The target was the UPF0434 protein F2645_08485 from an Actinomycetes bacterium.

Target sequence: MNIDPALLTILACPEDKGPLWFVESENLLFNPRLQRLYPVIDGIPVMLIQESSAVTDTEAQRLQGIITSQGLNPTF

Starting nanobody, numbered sequentially along the chain: QVKLEESGGGLVQAGGSLRLSCAASGRTSSIDITGWFRQTPGKERELVAAITLEDGGTHYADSVKGRFTISRDNAKSTVYLQMNSLKPEDTAVYYCAAVAVSESRIYWGPGTQVTVSS

Modelled complex:
């Protein structure tokens, strides 16, 4: 599922208002500052704190590795 | 549907100021974020500033921080971009955008030209 790139550039984390990284292969938006994930379901970003998930340090490092290896940019 | 109309663009000298307005009409209750993008010929639209309607949180492109301010008038469903200390590199077509996150939809205005002369 494709999200409009312009929509991605305007999204902010609902908790800290900072940028997010869209990890398309995992269908998620990642906040590395708070170690939180926001799911993308059927191309719809679920930008609700109550629908977000915390991740372990190990999982956060794995996601950071994907971001780095694929050269992913933040939403802003 | 949501309709957006920009106004306030024009020609201004470097160092000057402009205030853009974006009026939203139609089914605006689903809109979560409103913002401004800009585009120069041959380049993609880039985000300039955004405001989250629920809590008024804002963010800006690094190139405009400290010079531009986004705000809104909740009573009129109008969003503003105050552009101060304008530079020739700010010359672009400025587009208002409104996002319905739950629909994964972005709506665009027709754009307004801002030209900053040296």
């Amino acid at each position: 599922m494709n999200i409009d790139p312009a929509l991605l550039t305007i999204l902010a984390c609902p908790e800290d208002k900072g940028p997010l990284w869209f990890v398309e292969s995992e269908n998620l938006l990642f906040n590395p500052r708070l170690q939180r994930l926001y799911p993308v379901i059927d191309g719809i970003p679920v930008m609700l704190i109550q629908e977000s998930s915390a991740v372990t340090d190990t999982e956060a490092q794995r996601l950071q590795g994907i971001i780095t290896s694929q050269g992913l940019n933040p939403t802003f | 549907q949501v309709k957006l109309e920009e106004s306030g663009g024009g020609l201004v000298q470097a160092g000057g100021s402009l205030r853009l307005s974006c009026a939203a009409s139609g089914r605006t209750s689903s809109i979560d974020i409103t913002g401004w993008f800009r585009q120069t010929p041959g380049k993609e639209r880039e985000l300039v500033a955004a405001i989250t309607l629920e809590d008024g949180g804002t963010h800006y492109a690094d190139s405009v921080k400290g010079r531009f301010t986004i705000s809104r008038d909740n009573a009129k469903s109008t969003v503003y971009l105050q552009m101060n200390s304008l530079k020739p590199e700010d010359t672009a077509v400025y587009y208002c955008a409104a996002v319905a996150v739950s629909e994964s939809r972005i709506y665009w205005g027709p754009g307004t030209q801002v030209t900053v002369s040296s």

All structures and binding effects were computed, not measured.

The first variant introduced G57F/T58A/A100I into the binder, at two CDR2 positions and one in CDR3, none in steady contact with the target. With these mutations, the predicted interaction was reinforced, and the variant became the template, the design on which further mutations were built. Phe57 lay against the target's Lys17, while Ala58 and Ile100 made no lasting contact and the binder's Phe37 and Leu47 left the target's Ile10. An aromatic ring suits the hydrocarbon stem of lysine, but no mutation could be credited individually.

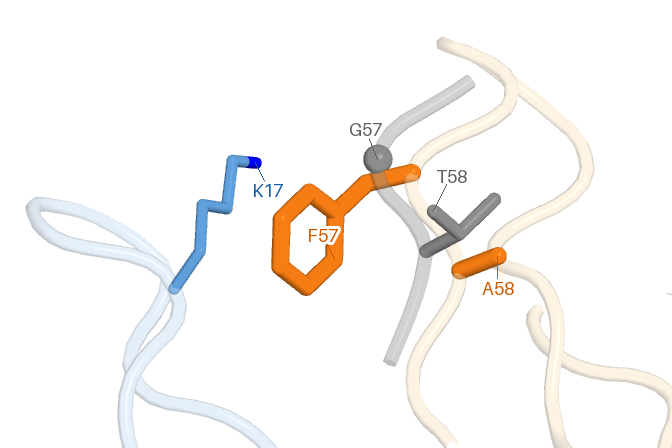
G57F and T58A near the target's Lys17, with old side chains gray, new ones orange and target residues blue. Only one of the repeated predictions is pictured each time, with dashes for its possible hydrogen bonds; the discussion ignores those that don't recur across predictions.

I106L altered a CDR3 residue that rested on the target's Asp4 and Ala6. With leucine engineered in, the target was predicted to find the binder an essentially unchanged partner, and the template stood. Leu106 kept both contacts and reached the target's Leu7, suggesting that either aliphatic isomer fitted.

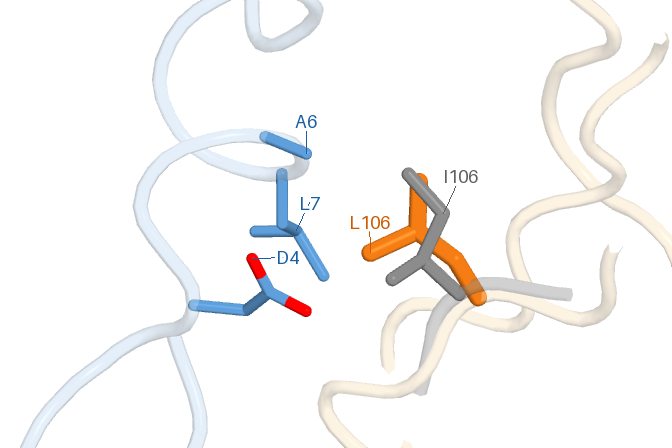
I106L with the target's Asp4, Ala6 and Leu7.

S102D/R105T/I106V changed CDR3, where Ser102 and Arg105 only grazed the target's Ile44 and Leu7, respectively, and Ile106 met Asp4 and Ala6. When assessed computationally, the variant underperformed the template. The first two positions remained peripheral, Val106 added the target's Leu7, and the binder's Val101 gained Leu11. These contacts did not explain the decline.

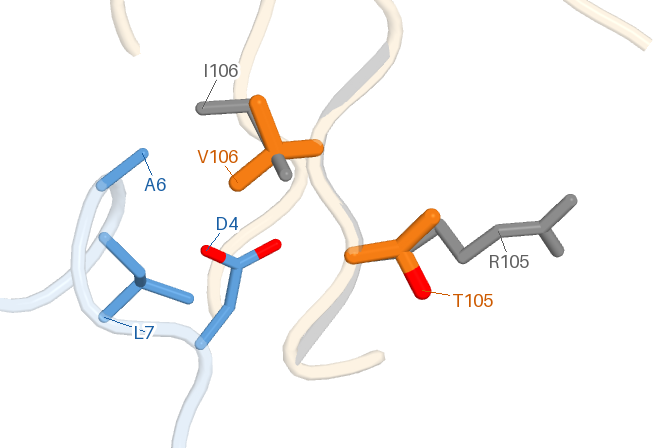
I106V and R105T with the target's Asp4, Ala6 and Leu7.

S104R replaced a CDR3 serine that hydrogen-bonded to the backbone of the target's Gly43 and nestled against Ile44. Predicted binding went down sharply. No reliable complex emerged, possibly because a long, charged side chain could not fit where a small hydroxyl had approached the backbone.

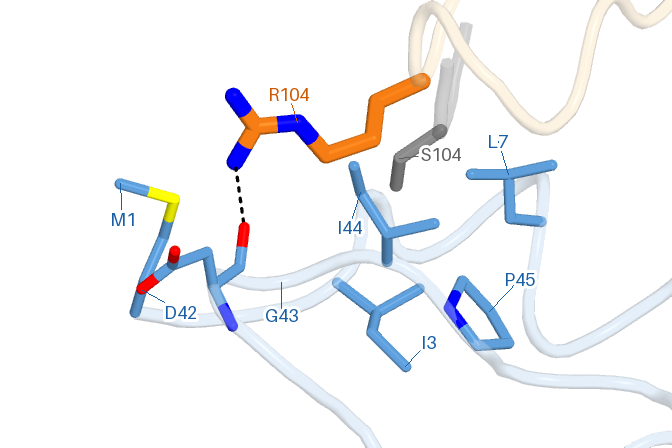
S104R among target residues including Leu7, Gly43, Ile44 and Pro45.

H59V/V99W/S104W involved three interface residues: His59 in CDR2 touched the target's Phe76, Val99 in CDR3 covered Leu7 and Ile10, and Ser104 engaged Gly43 and Ile44. Compared with the template, it produced far looser predicted binding. The binder could not be placed with confidence. Two tryptophans may have overfilled the interface, though their effects were inseparable from that of Val59.

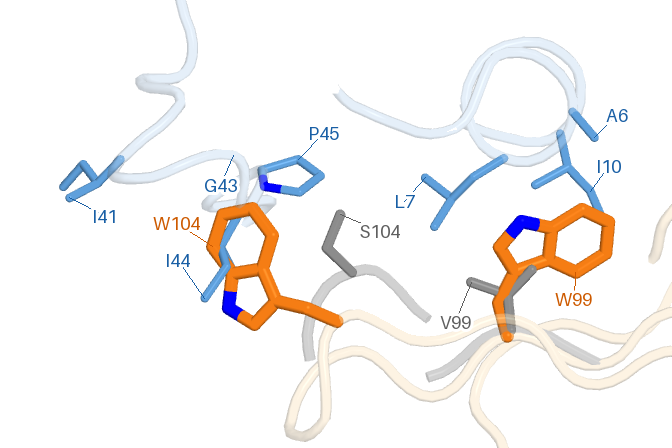
S104W and V99W, laid onto the earlier design's pose, near the target's Leu7, Ile10, Gly43 and Ile44.

S102G/R105I/I106P returned to the two marginal CDR3 residues and to the isoleucine beside the target's Asp4 and Ala6. The calculations suggested that it greatly weakened binding, and they yielded no trustworthy arrangement. Glycine frees a backbone and proline constrains it, so the loop may have lost its shape.

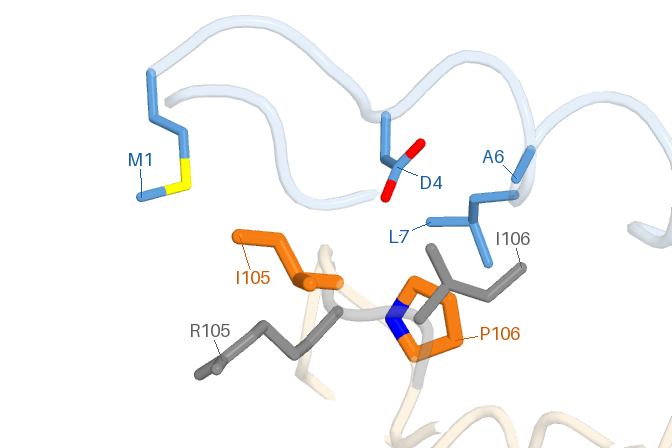
I106P and R105I near the target's Asp4, Ala6 and Leu7.

D55N converted the CDR2 aspartate that formed a salt bridge with the target's Lys17 into its amide. Owing to this mutation, the predicted interaction was severely undermined, with no dependable binding geometry. Asparagine preserves size but removes charge, which might have mattered in this template, although that alone did not establish a need for the salt bridge.

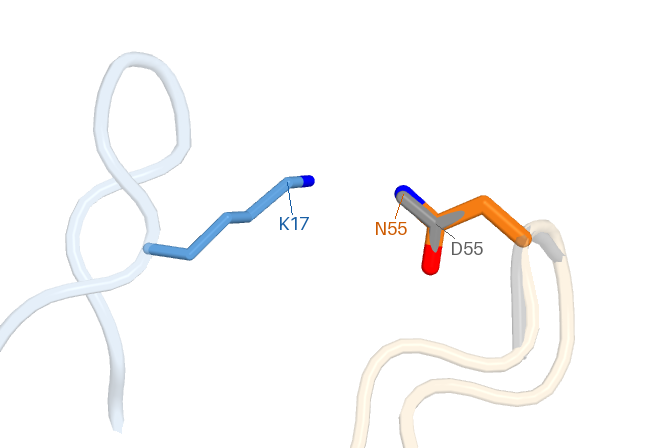
D55N, laid onto the earlier design's pose, with the target's Lys17.

I106F put an aromatic ring in place of the isoleucine touching the target's Asp4 and Ala6. The target was expected to find this binder a much looser partner. Phe106 met Ala6 and Leu7 but lost Asp4. Although the binder's Val101 gained Leu11, its Phe37 and Trp108 both left Ala6, and its Val99 left Leu7. The rigid ring probably pushed the target's helix away from these neighbors.

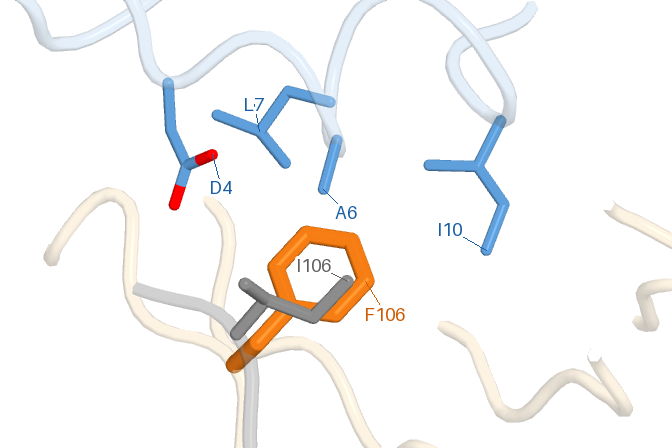
I106F with the target's Asp4, Ala6, Leu7 and Ile10.

V101L/S104G/R105K affected the CDR3 valine on the target's Met47, the serine bonded to Gly43 and the arginine skirting Leu7. In the modelled comparison, it fell short of the template. Leu101 retained Met47, but Gly104 only brushed Leu7 and Ile44, Lys105 had no persistent contact, and Ile106 lost the target's Asp4. The missing hydrogen bond was a plausible cause, though not isolated here.

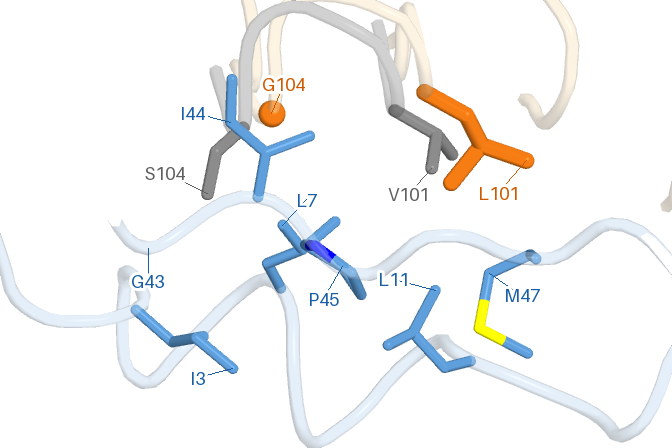
V101L and S104G near the target's Gly43, Ile44 and Met47.

T52Y enlarged a CDR2 threonine that had no stable contact with the target. Predicted binding went up, and this variant became the template. Tyr52 leaned on the target's Ala12 and hydrogen-bonded to its backbone. Tyrosine apparently spanned a gap that threonine could not, offering both a nonpolar face and a hydroxyl to the target's loop.

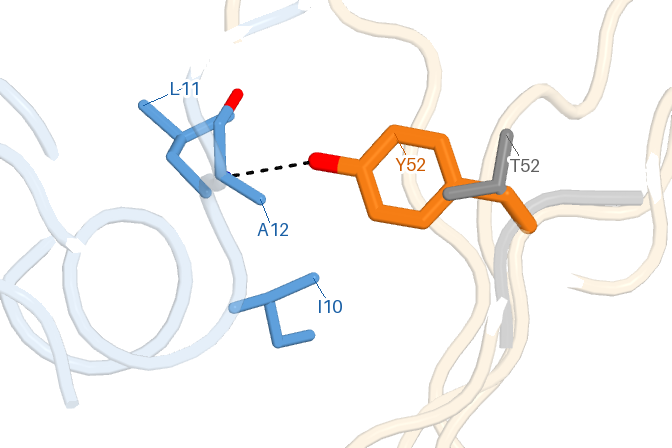
T52Y with the target's Ile10, Leu11 and Ala12.

S104G, this time alone, removed the side chain that engaged the target's Gly43 and Ile44. Against the updated template, it gave looser predicted binding. Gly104 merely skimmed the target's Leu7, Ile44 and Pro45, and the binder's Ile106 shifted from Asp4 to Leu7. Smallness was evidently not enough, and the serine hydroxyl probably helped anchor CDR3.

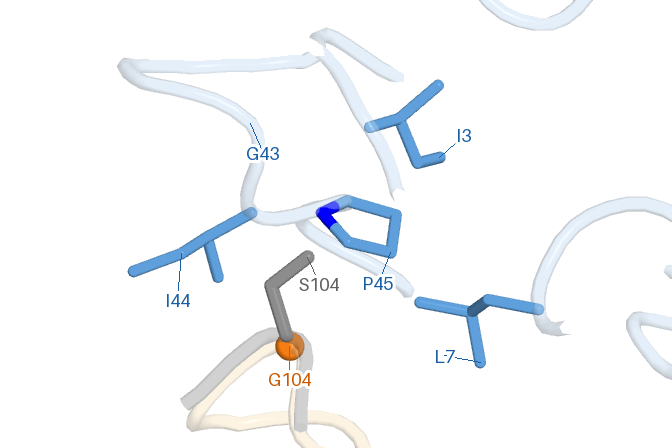
S104G near the target's Leu7, Gly43, Ile44 and Pro45.

D55L exchanged the binder's salt-bridge partner of the target's Lys17 for a hydrophobic residue. The models suggested that binding was about unchanged, and Asp55 stayed in the template. Leu55 settled on the target's Pro14. Tyr52 moved its hydrogen bond from Ala12 to the target's Ile10, which the binder's Leu47 regained and His59 lost. The salt bridge was thus dispensable here, perhaps offset by nonpolar packing that asparagine could not supply, although D55N had been made before Tyr52 was present.

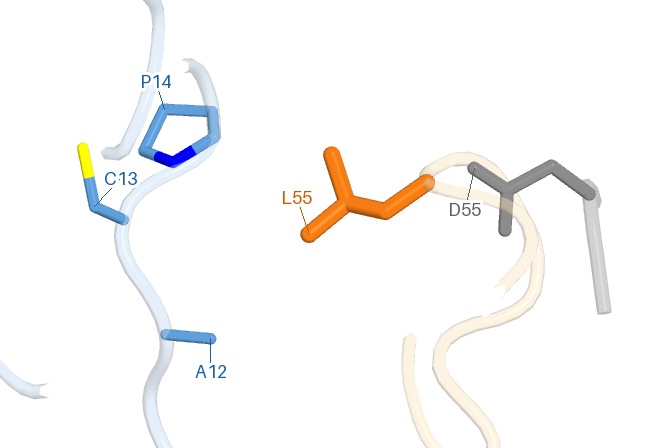
D55L, with the old binder laid onto the new pose, beside the target's Ala12, Cys13 and Pro14.

S104I placed a branched hydrocarbon where serine had bonded to the target's Gly43 and touched Ile44. As a result, the predicted interaction was badly impaired, and no credible complex was obtained. As with arginine, the added bulk probably found no room, and isoleucine also lacked the hydroxyl.

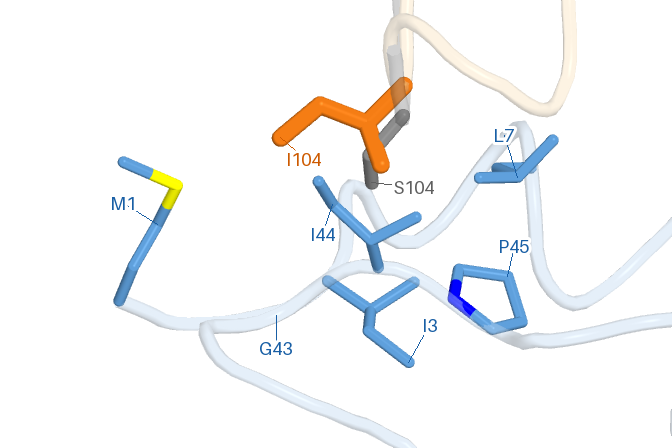
S104I among target residues including Leu7, Gly43, Ile44 and Pro45.

V101Y enlarged the CDR3 residue resting on the target's Met47. With tyrosine installed, the binder was predicted to be a far weaker partner. Tyr101 touched the target's Leu11, Pro14 and Met47 and hydrogen-bonded to the Ala12 backbone. Among other rearrangements, the binder's Tyr52 lost its own bond to Ala12, and His59 lost its hold on Ile10. The new contacts seemed to come at the expense of the existing CDR2 fit.

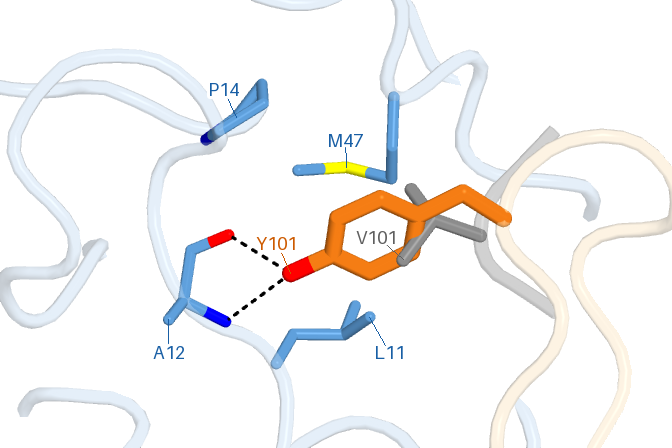
V101Y, with the old binder laid onto the new pose, near the target's Leu11, Ala12, Pro14 and Met47.

V99E introduced a charge at the CDR3 position adjoining the target's Leu7. On computational assessment, it performed far below the template. Glu99 lay against Leu7 and Ile10, and the binder's Phe37, Leu47 and Val101 picked up the target's Thr9, Ile10 and Leu11, respectively. These gains probably could not repay the cost of stripping water from a carboxylate among hydrocarbon side chains.

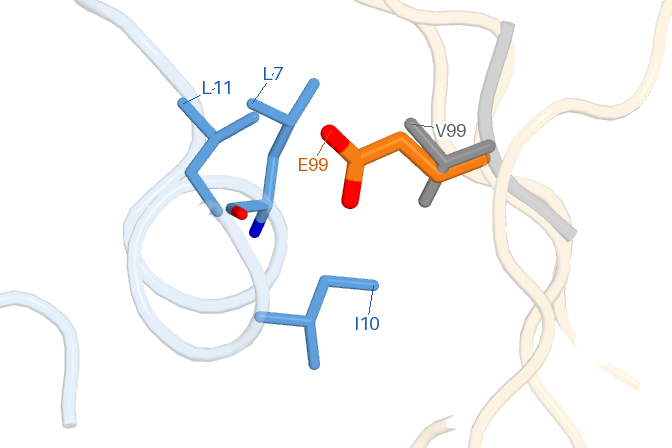
V99E with the target's Leu7, Ile10 and Leu11.

A50I added bulk to a CDR2 alanine in contact with the target's Ile10. Computed binding went down. Ile50 still touched Ile10 and Ile106 gained the target's Leu7, but the binder's His59 lost both its packing and its backbone hydrogen bond with Ile10, and Phe37 lost Ala6. Alanine had apparently left just the space that the target's isoleucine required.

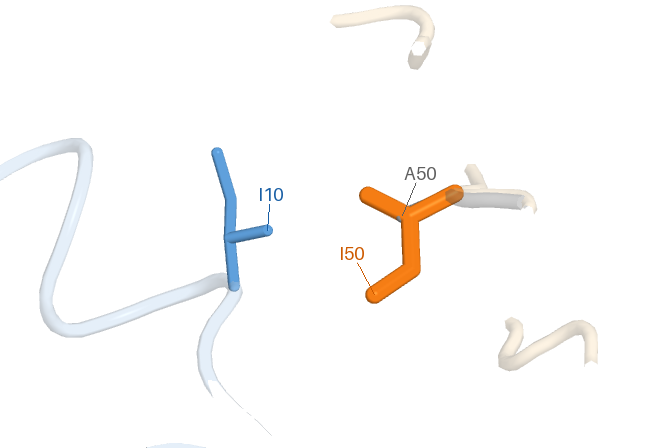
A50I with the target's Ile10.

H59D/R105Y/I106M replaced the histidine engaging the target's Ile10 and Phe76, the arginine at the edge of Leu7, and the isoleucine on Asp4 and Ala6. Relative to the template, it produced looser predicted binding. Asp59 kept only Phe76, Tyr105 remained marginal, and Met106 traded Asp4 for Leu7. A short, charged residue was probably a poor neighbor for Ile10 and Phe76, but the other mutations may have contributed.

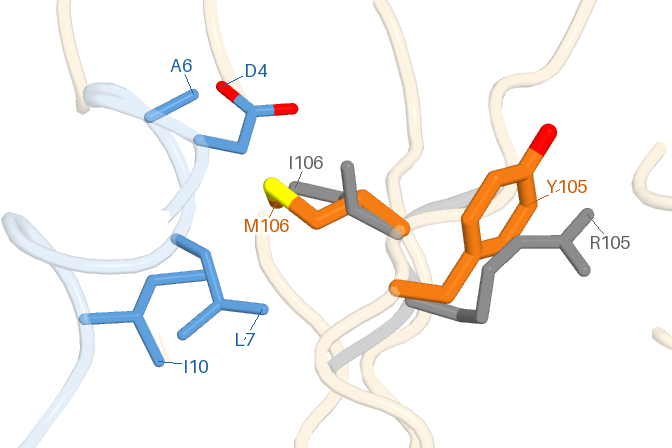
I106M and R105Y with the target's Asp4, Ala6, Leu7 and Ile10.

S102R lengthened a CDR3 residue that scarcely reached the target's Ile44. The expectation from the models was that binding stayed much the same, and the template was retained. Arg102 was equally peripheral and presumably left its charge in solvent, an option the nearby position 104 seemed to lack.

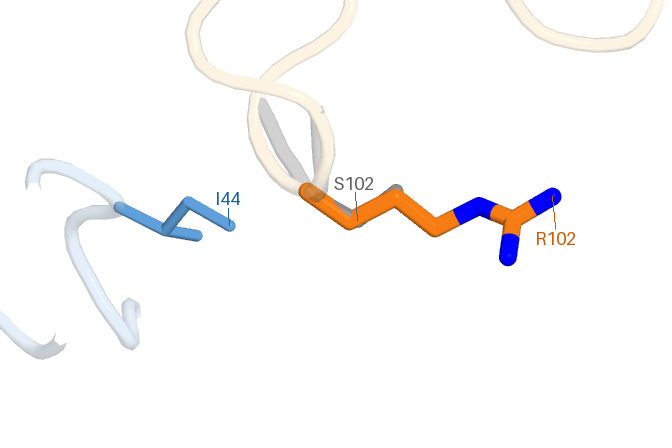
S102R with the target's Ile44.

H59I replaced the CDR2 histidine that touched the target's Ile10 and Phe76 and hydrogen-bonded to the Ile10 backbone. Through this mutation, the predicted interaction was strengthened, and the variant became the template. Ile59 kept both packing contacts, while the binder's Tyr52 gained a bond to the Ile10 backbone and Leu47 returned to Ile10. Isoleucine probably matched the two hydrophobic side chains better, with tyrosine taking over the polar role.

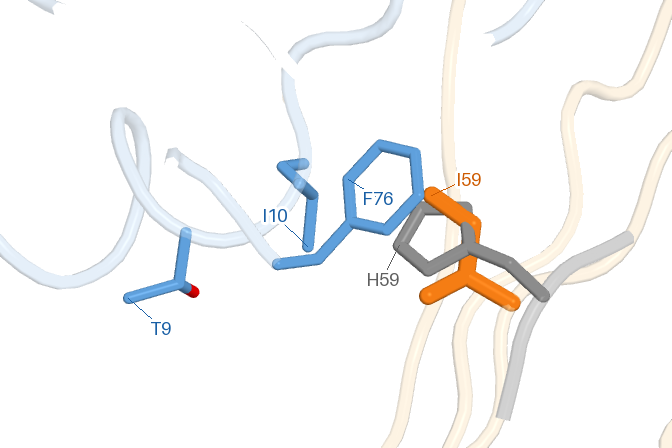
H59I with the target's Thr9, Ile10 and Phe76.

The best design overall carried T52Y/G57F/T58A/H59I/A100I. It was predicted to bind far better than the starting nanobody, and its interface was modelled with confidence.

Final sequence: QVKLEESGGGLVQAGGSLRLSCAASGRTSSIDITGWFRQTPGKERELVAAIYLEDGFAIYADSVKGRFTISRDNAKSTVYLQMNSLKPEDTAVYYCAAVIVSESRIYWGPGTQVTVSS

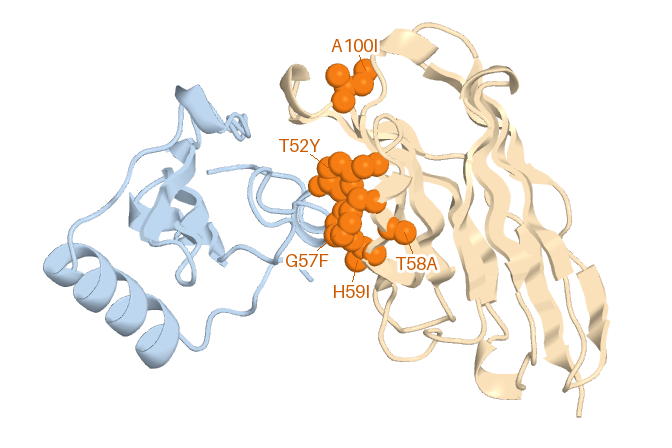
The final complex, with the target pale blue, the binder pale orange and side chains that differ from the start as orange spheres.

The predictions favored a close-fitting hydrophobic cradle for the target's helix at Ala6, Leu7 and Ile10. The binder's Ile33, Leu47, Ala50, Ile59 and Val99 surrounded Ile10, while Phe37, Ile106 and Trp108 covered Ala6. Position 50 did better small, 99 nonpolar and 106 with isoleucine or leucine. Isoleucine at 59 also reached the target's Phe76, and valine at 101 suited Met47.

Around this core, the models favored serine at binder position 104 for the target's Gly43 backbone and tyrosine at 52 for the backbone of Ile10 and Ala12. Position 55 accepted aspartate facing the target's Lys17 or leucine against Pro14, but fared poorly with asparagine. Phe57 offered Lys17 an aromatic surface, though its separate value was untested, and position 102 tolerated arginine.

The predictions disfavored aromatic rings at binder positions 101 and 106, a negative charge at 99, extra bulk at 50 and every replacement tried for Ser104. Additional contacts were a poor guide when they displaced existing ones, and the predicted gains came with mutations in CDR2 that left the contacting side chains of CDR3 in place.